# Fitting a nanobody to a helical face of a DUF6455 protein

The site on this DUF6455 family protein from Aliiroseovarius poses a problem of mixed chemistry. Its helices expose aromatic and aliphatic side chains among aspartates and an arginine, so a binder has to cover greasy surface while leaving the charged groups access to water or a polar partner.

Target sequence: MPLKSGYDHHANLVDRMADTLGLDLRREMERARLTFQQLDGAVVRCMDCPDPEGCELWMEQRNDGATHAPGICRNKALLENLREYG

Starting nanobody: QVQLQESGGGLVQPGGSLRLSCAASGLSFDFNFPSWYRQAPGKERELVATTFVPFGLTQYADSVKGRFTISRDNAKNTVSLQMNSLKPEDTAVYYCNLRRYYDGRYQDYWGQGTQVTVSS

Predicted structure:
Amino acid sequence: MPLKSGYDHHANLVDRMADTLGLDLRREMERARLTFQQLDGAVVRCMDCPDPEGCELWMEQRNDGATHAPGICRNKALLENLREYG
Amino acid sequence: QVQLQESGGGLVQPGGSLRLSCAASGLSFDFNFPSWYRQAPGKERELVATTFVPFGLTQYADSVKGRFTISRDNAKNTVSLQMNSLKPEDTAVYYCNLRRYYDGRYQDYWGQGTQVTVSS
């Protein structure tokens, strides 16, 4: 049985989604608005995404950024809440 | 089977340095939170340093910031803790911890610990 190898991929997707929304996750952690536990949880939620390839395409089409995450994004609430505090 | 082995502990004078290493077998650090914890007698185990590999982030306890540096070497599958400017307060058993998300579950692995004693 092959090992599940999706954690790094989905960590990348979370970071890219945050960037598309105008967030710097590293800065949010420096400000104590985001913890390692929350970020780890975000990656795990992203691993349950029903359409990760669609998410990648969505982000590629938004080089200028976006104000809202796609509706299927399991991290929509977390990321949009971080944007509002910013 | 995952095994973690710490090394590099010992007795050192205040102001001295030690380098701890943790070698892992049976698991890659690529997907994980390598961390160092410590436990002094009569105290709870506390986080000293961690690295969140996918994001290239590190975090240190306030008491060790600027003195300790966590690093890893993927080729040797090791994580290290460089400890400089050691103080008597740093005396503790130091544990390597590896947290992994696999097959829908979190798995935590711990080494046996290595003693660090800072005394004049």

All structures are computed, and changes in binding reflect how a predictive model rates each variant's interface, with nothing measured. Residues are numbered sequentially along each chain, without an antibody scheme.

In the starting model, the binder's CDR2 covers target residues including Tyr7, Ala11, Phe36 and Leu39. CDR1 touches the target's Asp8 and Asp40, and CDR3 reaches Tyr7, Asp40, Val44 and Met47. Each variant carries one mutation in the template, the best nanobody so far.

## Pro54→Lys

From what the model says, Pro54→Lys likely diminishes binding. In the template, this CDR2 proline rests against the target's Tyr7 and Ala11, whereas the variant cannot be placed reliably. A long, charged side chain is plausibly a poor substitute for a compact ring that both shapes the loop and covers nonpolar surface.

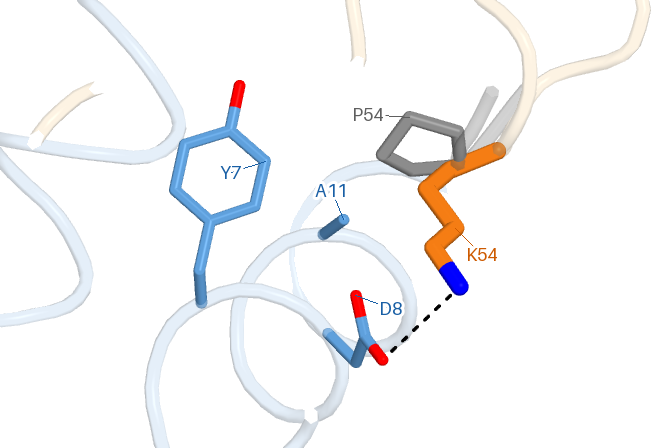
Pro54→Lys, with the old side chain in gray, the new one in orange, and target residues Tyr7, Asp8 and Ala11 in blue. In every panel, a dashed line is a polar contact in that particular model; the text goes by what most predictions agree on, which may be fewer bonds.

## Tyr101→Glu

In silico, Tyr101→Glu should lower affinity for the target. The CDR3 tyrosine lies across the target's Tyr7, Val44 and Met47, and no dependable complex emerges with glutamate. The likely cost is the loss of a broad ring over this hydrophobic patch, where a carboxylate would be hard to bury.

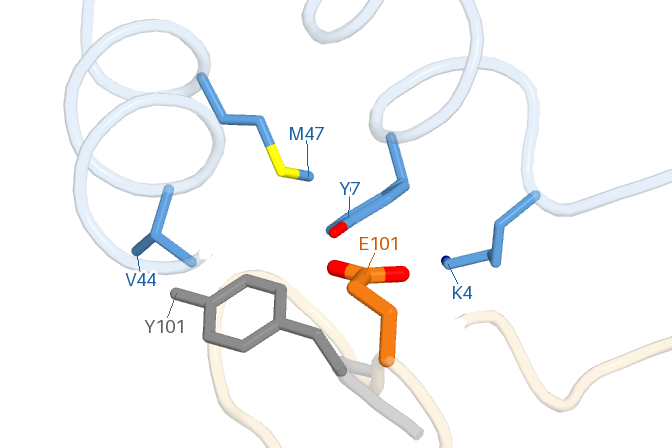
Tyr101→Glu beside target residues Lys4, Tyr7, Val44 and Met47.

## Thr58→Pro

The interaction made by the Thr58→Pro variant is predicted to lose strength against the template. This CDR2 threonine only grazes the target's Phe36, and the variant's binding mode is uncertain, so contacts explain little. Proline restricts the backbone and removes an amide hydrogen, which may distort the adjoining loop.

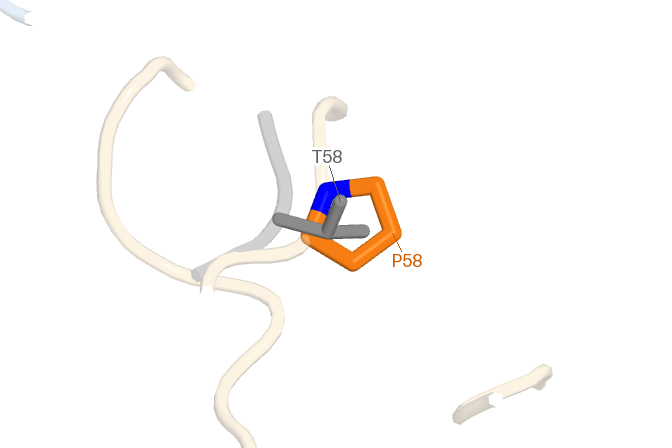
Thr58→Pro, with the variant laid onto the template's pose and no target residue near enough to draw.

## Leu57→Tyr

Against the template, the Leu57→Tyr variant loses on predicted affinity. Leu57 of CDR2 nestles among the target's Arg26, Met29 and Phe36. The model finds no convincing arrangement with tyrosine, whose wide, rigid ring may not fit a space that accepts an aliphatic chain.

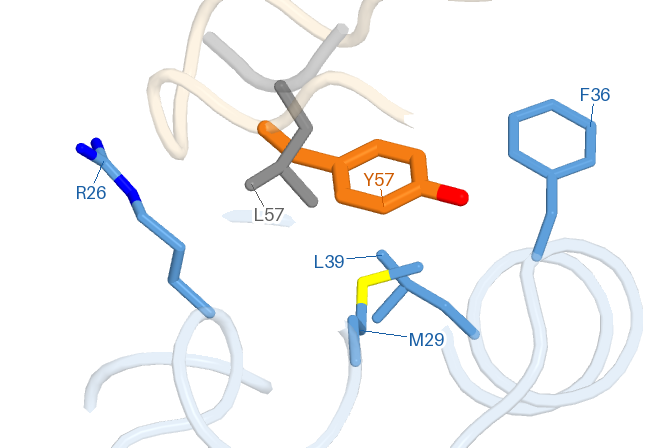
Leu57→Tyr among target residues Arg26, Met29, Phe36 and Leu39.

## Phe33→Lys

Versus the template, Phe33→Lys is expected to bind worse. The CDR1 phenylalanine leans on the target's Asp40. Lysine could in principle pair with that acid, but the variant has no trustworthy placement to support a salt bridge. The position seems to need nonpolar bulk more than a complementary charge.

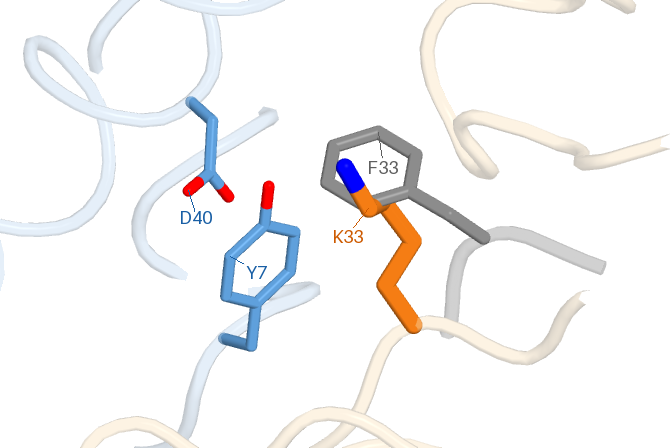
Phe33→Lys with target residues Tyr7 and Asp40.

## Tyr106→Trp

According to the model, Tyr106→Trp likely weakens binding. Tyr106 in CDR3 hydrogen-bonds to the target's Asp40 and lies against both Asp40 and Val44. How the tryptophan variant would dock is unresolved. Its ring is larger and carries its donor elsewhere, so it probably cannot reproduce the geometry of the tyrosine hydroxyl.

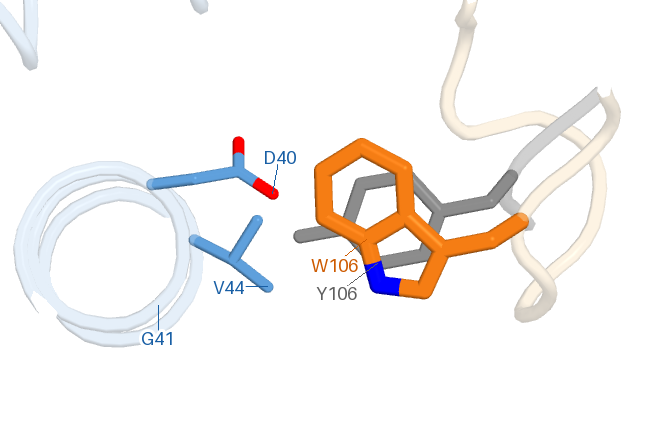
Tyr106→Trp, with the variant laid onto the template's pose, near target residues Asp40, Gly41 and Val44.

## Phe31→Tyr

In silico, Phe31→Tyr should leave affinity about where it is. Phe31 in CDR1 touches the target's Asp8, while the tyrosine makes no lasting contact. The binder's Tyr101 also loses its contact with the target's Tyr7. Neither contact appears decisive here, and with no gain the template keeps phenylalanine.

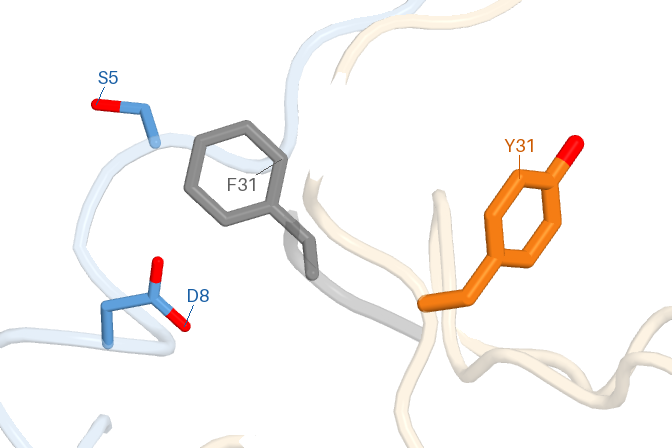
Phe31→Tyr next to target residues Ser5 and Asp8.

## Gly56→Asp

The modelled interaction of the Gly56→Asp variant gains strength over the template. Glycine at this CDR2 position has no persistent contact, whereas the aspartate makes a backbone hydrogen bond with the target's Arg26. The mutation may settle the loop in a shape that allows this bond. A negative charge near arginine could also help, although no salt bridge is seen. This variant becomes the template.

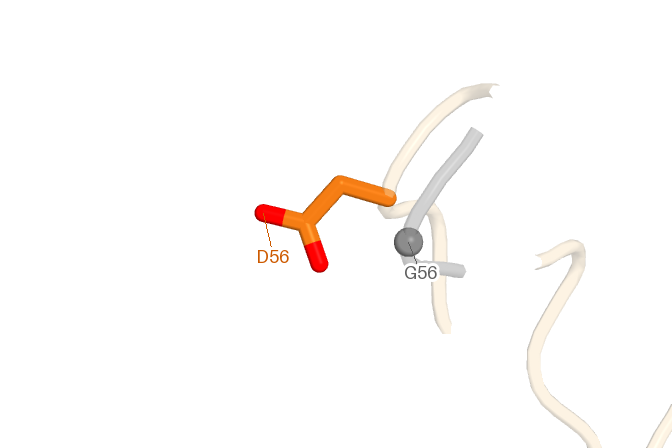
Gly56→Asp, with no target residue close enough to be drawn.

## Tyr106→Arg

Against the new template, the Tyr106→Arg variant loses on computed affinity. Tyrosine presses against the target's Asp40 and hydrogen-bonds to it, but arginine holds no stable contact despite its opposite charge. The binder's Tyr101 picks up a hydrogen bond to Asp40 and gives up the target's Met47. That rearrangement apparently fails to make up for a donor held in place by a ring.

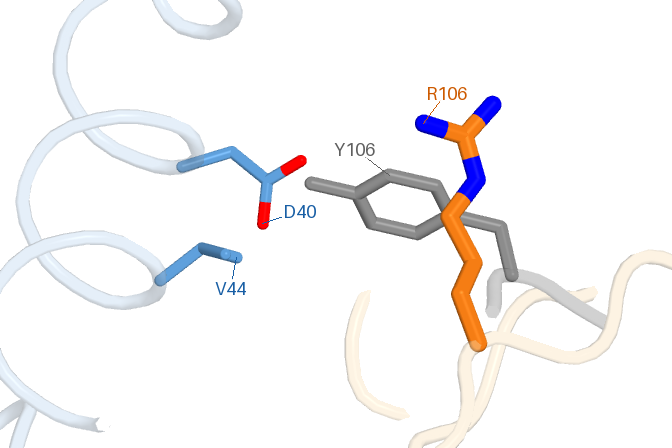
Tyr106→Arg with target residues Asp40 and Val44.

## Phe52→Ala

Compared with the template, Phe52→Ala is predicted to bind worse. This CDR2 ring sits centrally, touching the target's Tyr7, Phe36, Leu39 and Asp40. With alanine the model cannot settle on a complex, probably because a methyl group leaves a gap in the middle of the interface.

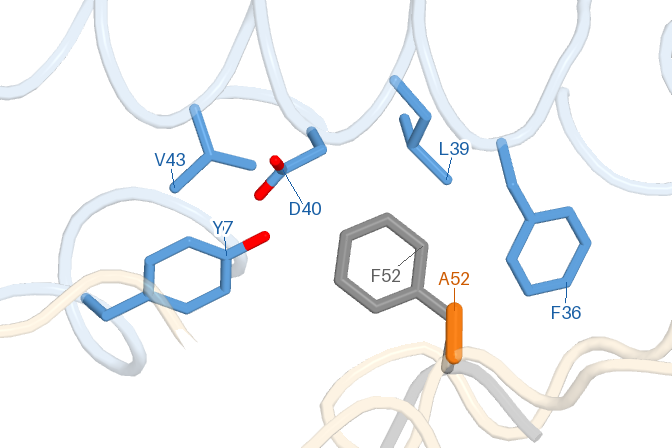
Phe52→Ala amid target residues Tyr7, Phe36, Leu39, Asp40 and Val43.

## Tyr106→Phe

From what the model says, Tyr106→Phe likely diminishes binding by a large margin. Phenylalanine keeps the ring that lies against the target's Asp40 and lacks only the hydroxyl, yet the variant has no reliable docked structure. Together with the tryptophan and arginine results, this suggests that the position needs a hydrogen-bond donor placed just where tyrosine holds it.

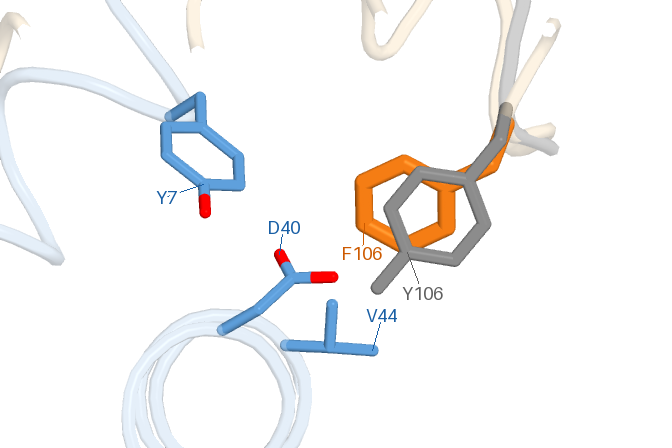
Tyr106→Phe beside target residues Tyr7, Asp40 and Val44.

## Tyr101→Gly

In silico, Tyr101→Gly should lower affinity sharply. Glycine removes the whole side chain that covers the target's Tyr7, Val44 and Met47, and the variant's placement becomes uncertain. As with glutamate, lost hydrophobic cover is the likely cause, perhaps compounded here by a more flexible CDR3.

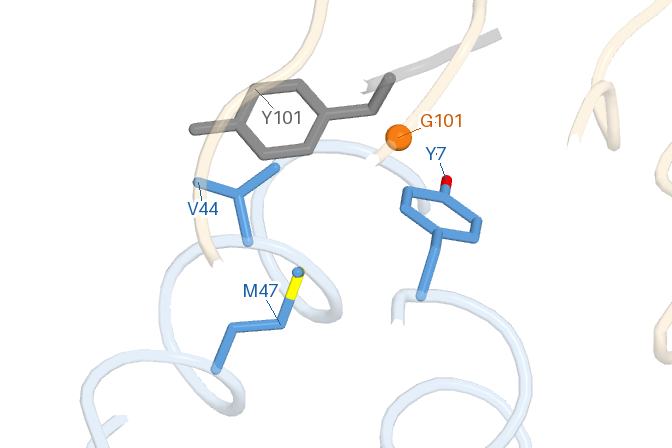
Tyr101→Gly with target residues Tyr7, Val44 and Met47.

## Phe33→His

The interaction made by the Phe33→His variant is expected to be weaker than the template's. In the current template, Phe33 meets both Phe36 and Asp40 of the target, and histidine retains only Phe36. A smaller, more polar ring seems to fill the space less well, in line with the need for nonpolar bulk inferred from lysine.

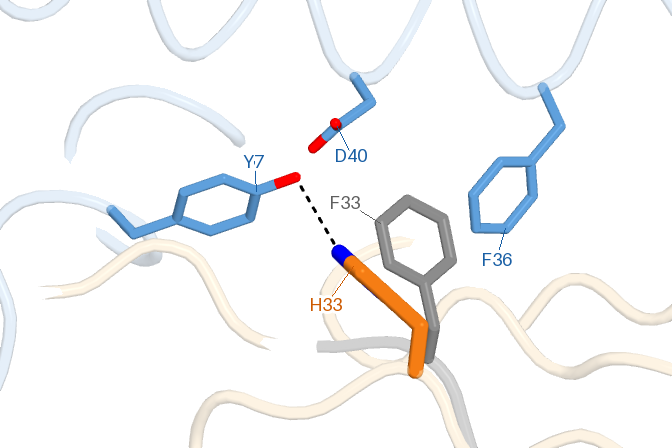
Phe33→His near target residues Tyr7, Phe36 and Asp40.

## Pro34→Ala

Against the template, the Pro34→Ala variant wins on predicted affinity by a wide margin. Neither residue at this CDR1 position engages the target consistently, so contacts do not explain the gain. One possibility is that lifting proline's backbone constraint lets the binder's neighboring Phe33 and its loop sit more comfortably. Ala34 joins Asp56 in the template.

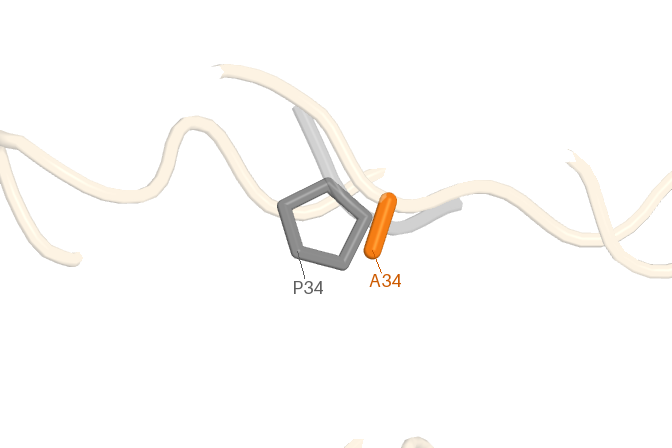
Pro34→Ala, with no target residue near enough to appear.

## Leu57→Met

Versus the template, Leu57→Met is predicted to bind better. Methionine keeps leucine's contacts with the target's Arg26, Met29 and Phe36 and extends to Leu25 and Leu39, while the binder's Phe55 lets go of Leu25. A flexible, unbranched chain can plausibly reach farther into this hydrophobic recess than leucine and adapt where rigid tyrosine cannot. Met57 is carried forward.

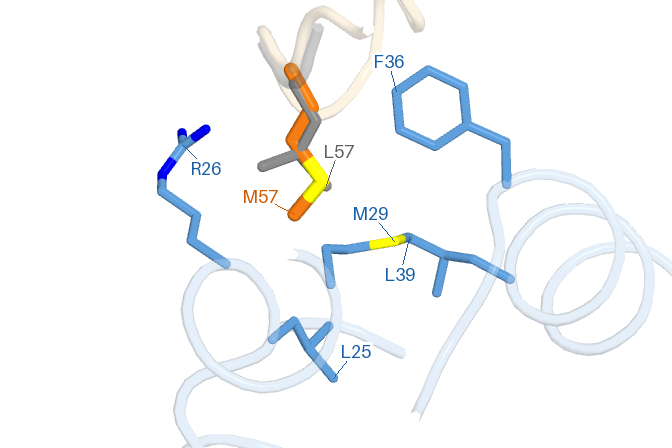
Leu57→Met among target residues Leu25, Arg26, Met29, Phe36 and Leu39.

## Asp30→Asn

By the model's account, Asp30→Asn likely has little effect on binding. Asp30 in CDR1 sits near the target's Asp8, another negative charge, and the neutral asparagine merely brushes that residue. Any repulsion relieved seems small, perhaps because water already screens it. The template retains aspartate.

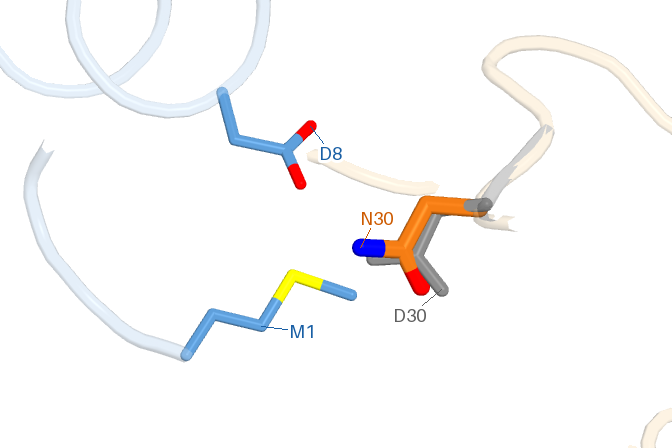
Asp30→Asn with target residues Met1 and Asp8.

## Asn32→Val

In silico, Asn32→Val should not appreciably alter affinity. Both side chains at this CDR1 position rest against the target's Tyr7, and making the contact more hydrophobic brings no evident benefit. Asparagine stays in the template.

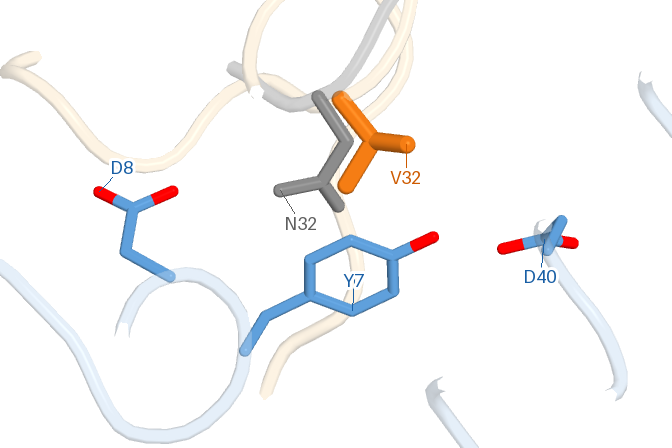
Asn32→Val alongside target residues Tyr7, Asp8 and Asp40.

## The resulting nanobody

The best design combines Pro34→Ala, Gly56→Asp and Leu57→Met. It is predicted to bind far better than the starting nanobody, and its interface is modelled with confidence.

Final sequence: QVQLQESGGGLVQPGGSLRLSCAASGLSFDFNFASWYRQAPGKERELVATTFVPFDMTQYADSVKGRFTISRDNAKNTVSLQMNSLKPEDTAVYYCNLRRYYDGRYQDYWGQGTQVTVSS

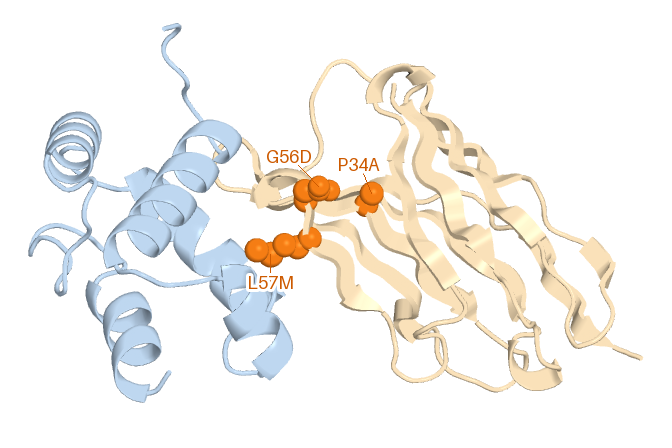
The whole final complex, with the target in pale blue, the binder in pale orange, and the changed side chains Ala34, Asp56 and Met57 as orange spheres.

## What this target wants from a binder

The predictions favor a hydrophobic center built from aromatic rings. The binder's Phe52 lies among the target's Tyr7, Phe36, Leu39 and Asp40, its Phe33 covers Phe36 and Asp40, and its Tyr101 spans Tyr7, Val44 and Met47. In CDR2, compact Pro54 is preferred to lysine, and flexible methionine at 57 to leucine or tyrosine. The binder's Thr50, Phe55 and Gln59 also line the interface, though no variant tests them.

The favored polar contacts appear to depend on placement. The target's Asp40 is best served by tyrosine at binder position 106, where tryptophan, arginine and phenylalanine all lower predicted affinity. Aspartate at binder position 56 is favored and brings a backbone hydrogen bond with the target's Arg26. Away from direct contact, the model strongly prefers alanine to proline at binder position 34, possibly through loop shape, while it is largely indifferent to the mutations tried at 30, 31 and 32.

The predictions argue against stripping the rings from binder positions 52 and 101, placing charged or more polar residues at 33, 54 or 101, and introducing proline at 58. They also discourage trading a fitted ring for a positive charge simply because the target's Asp40 is nearby.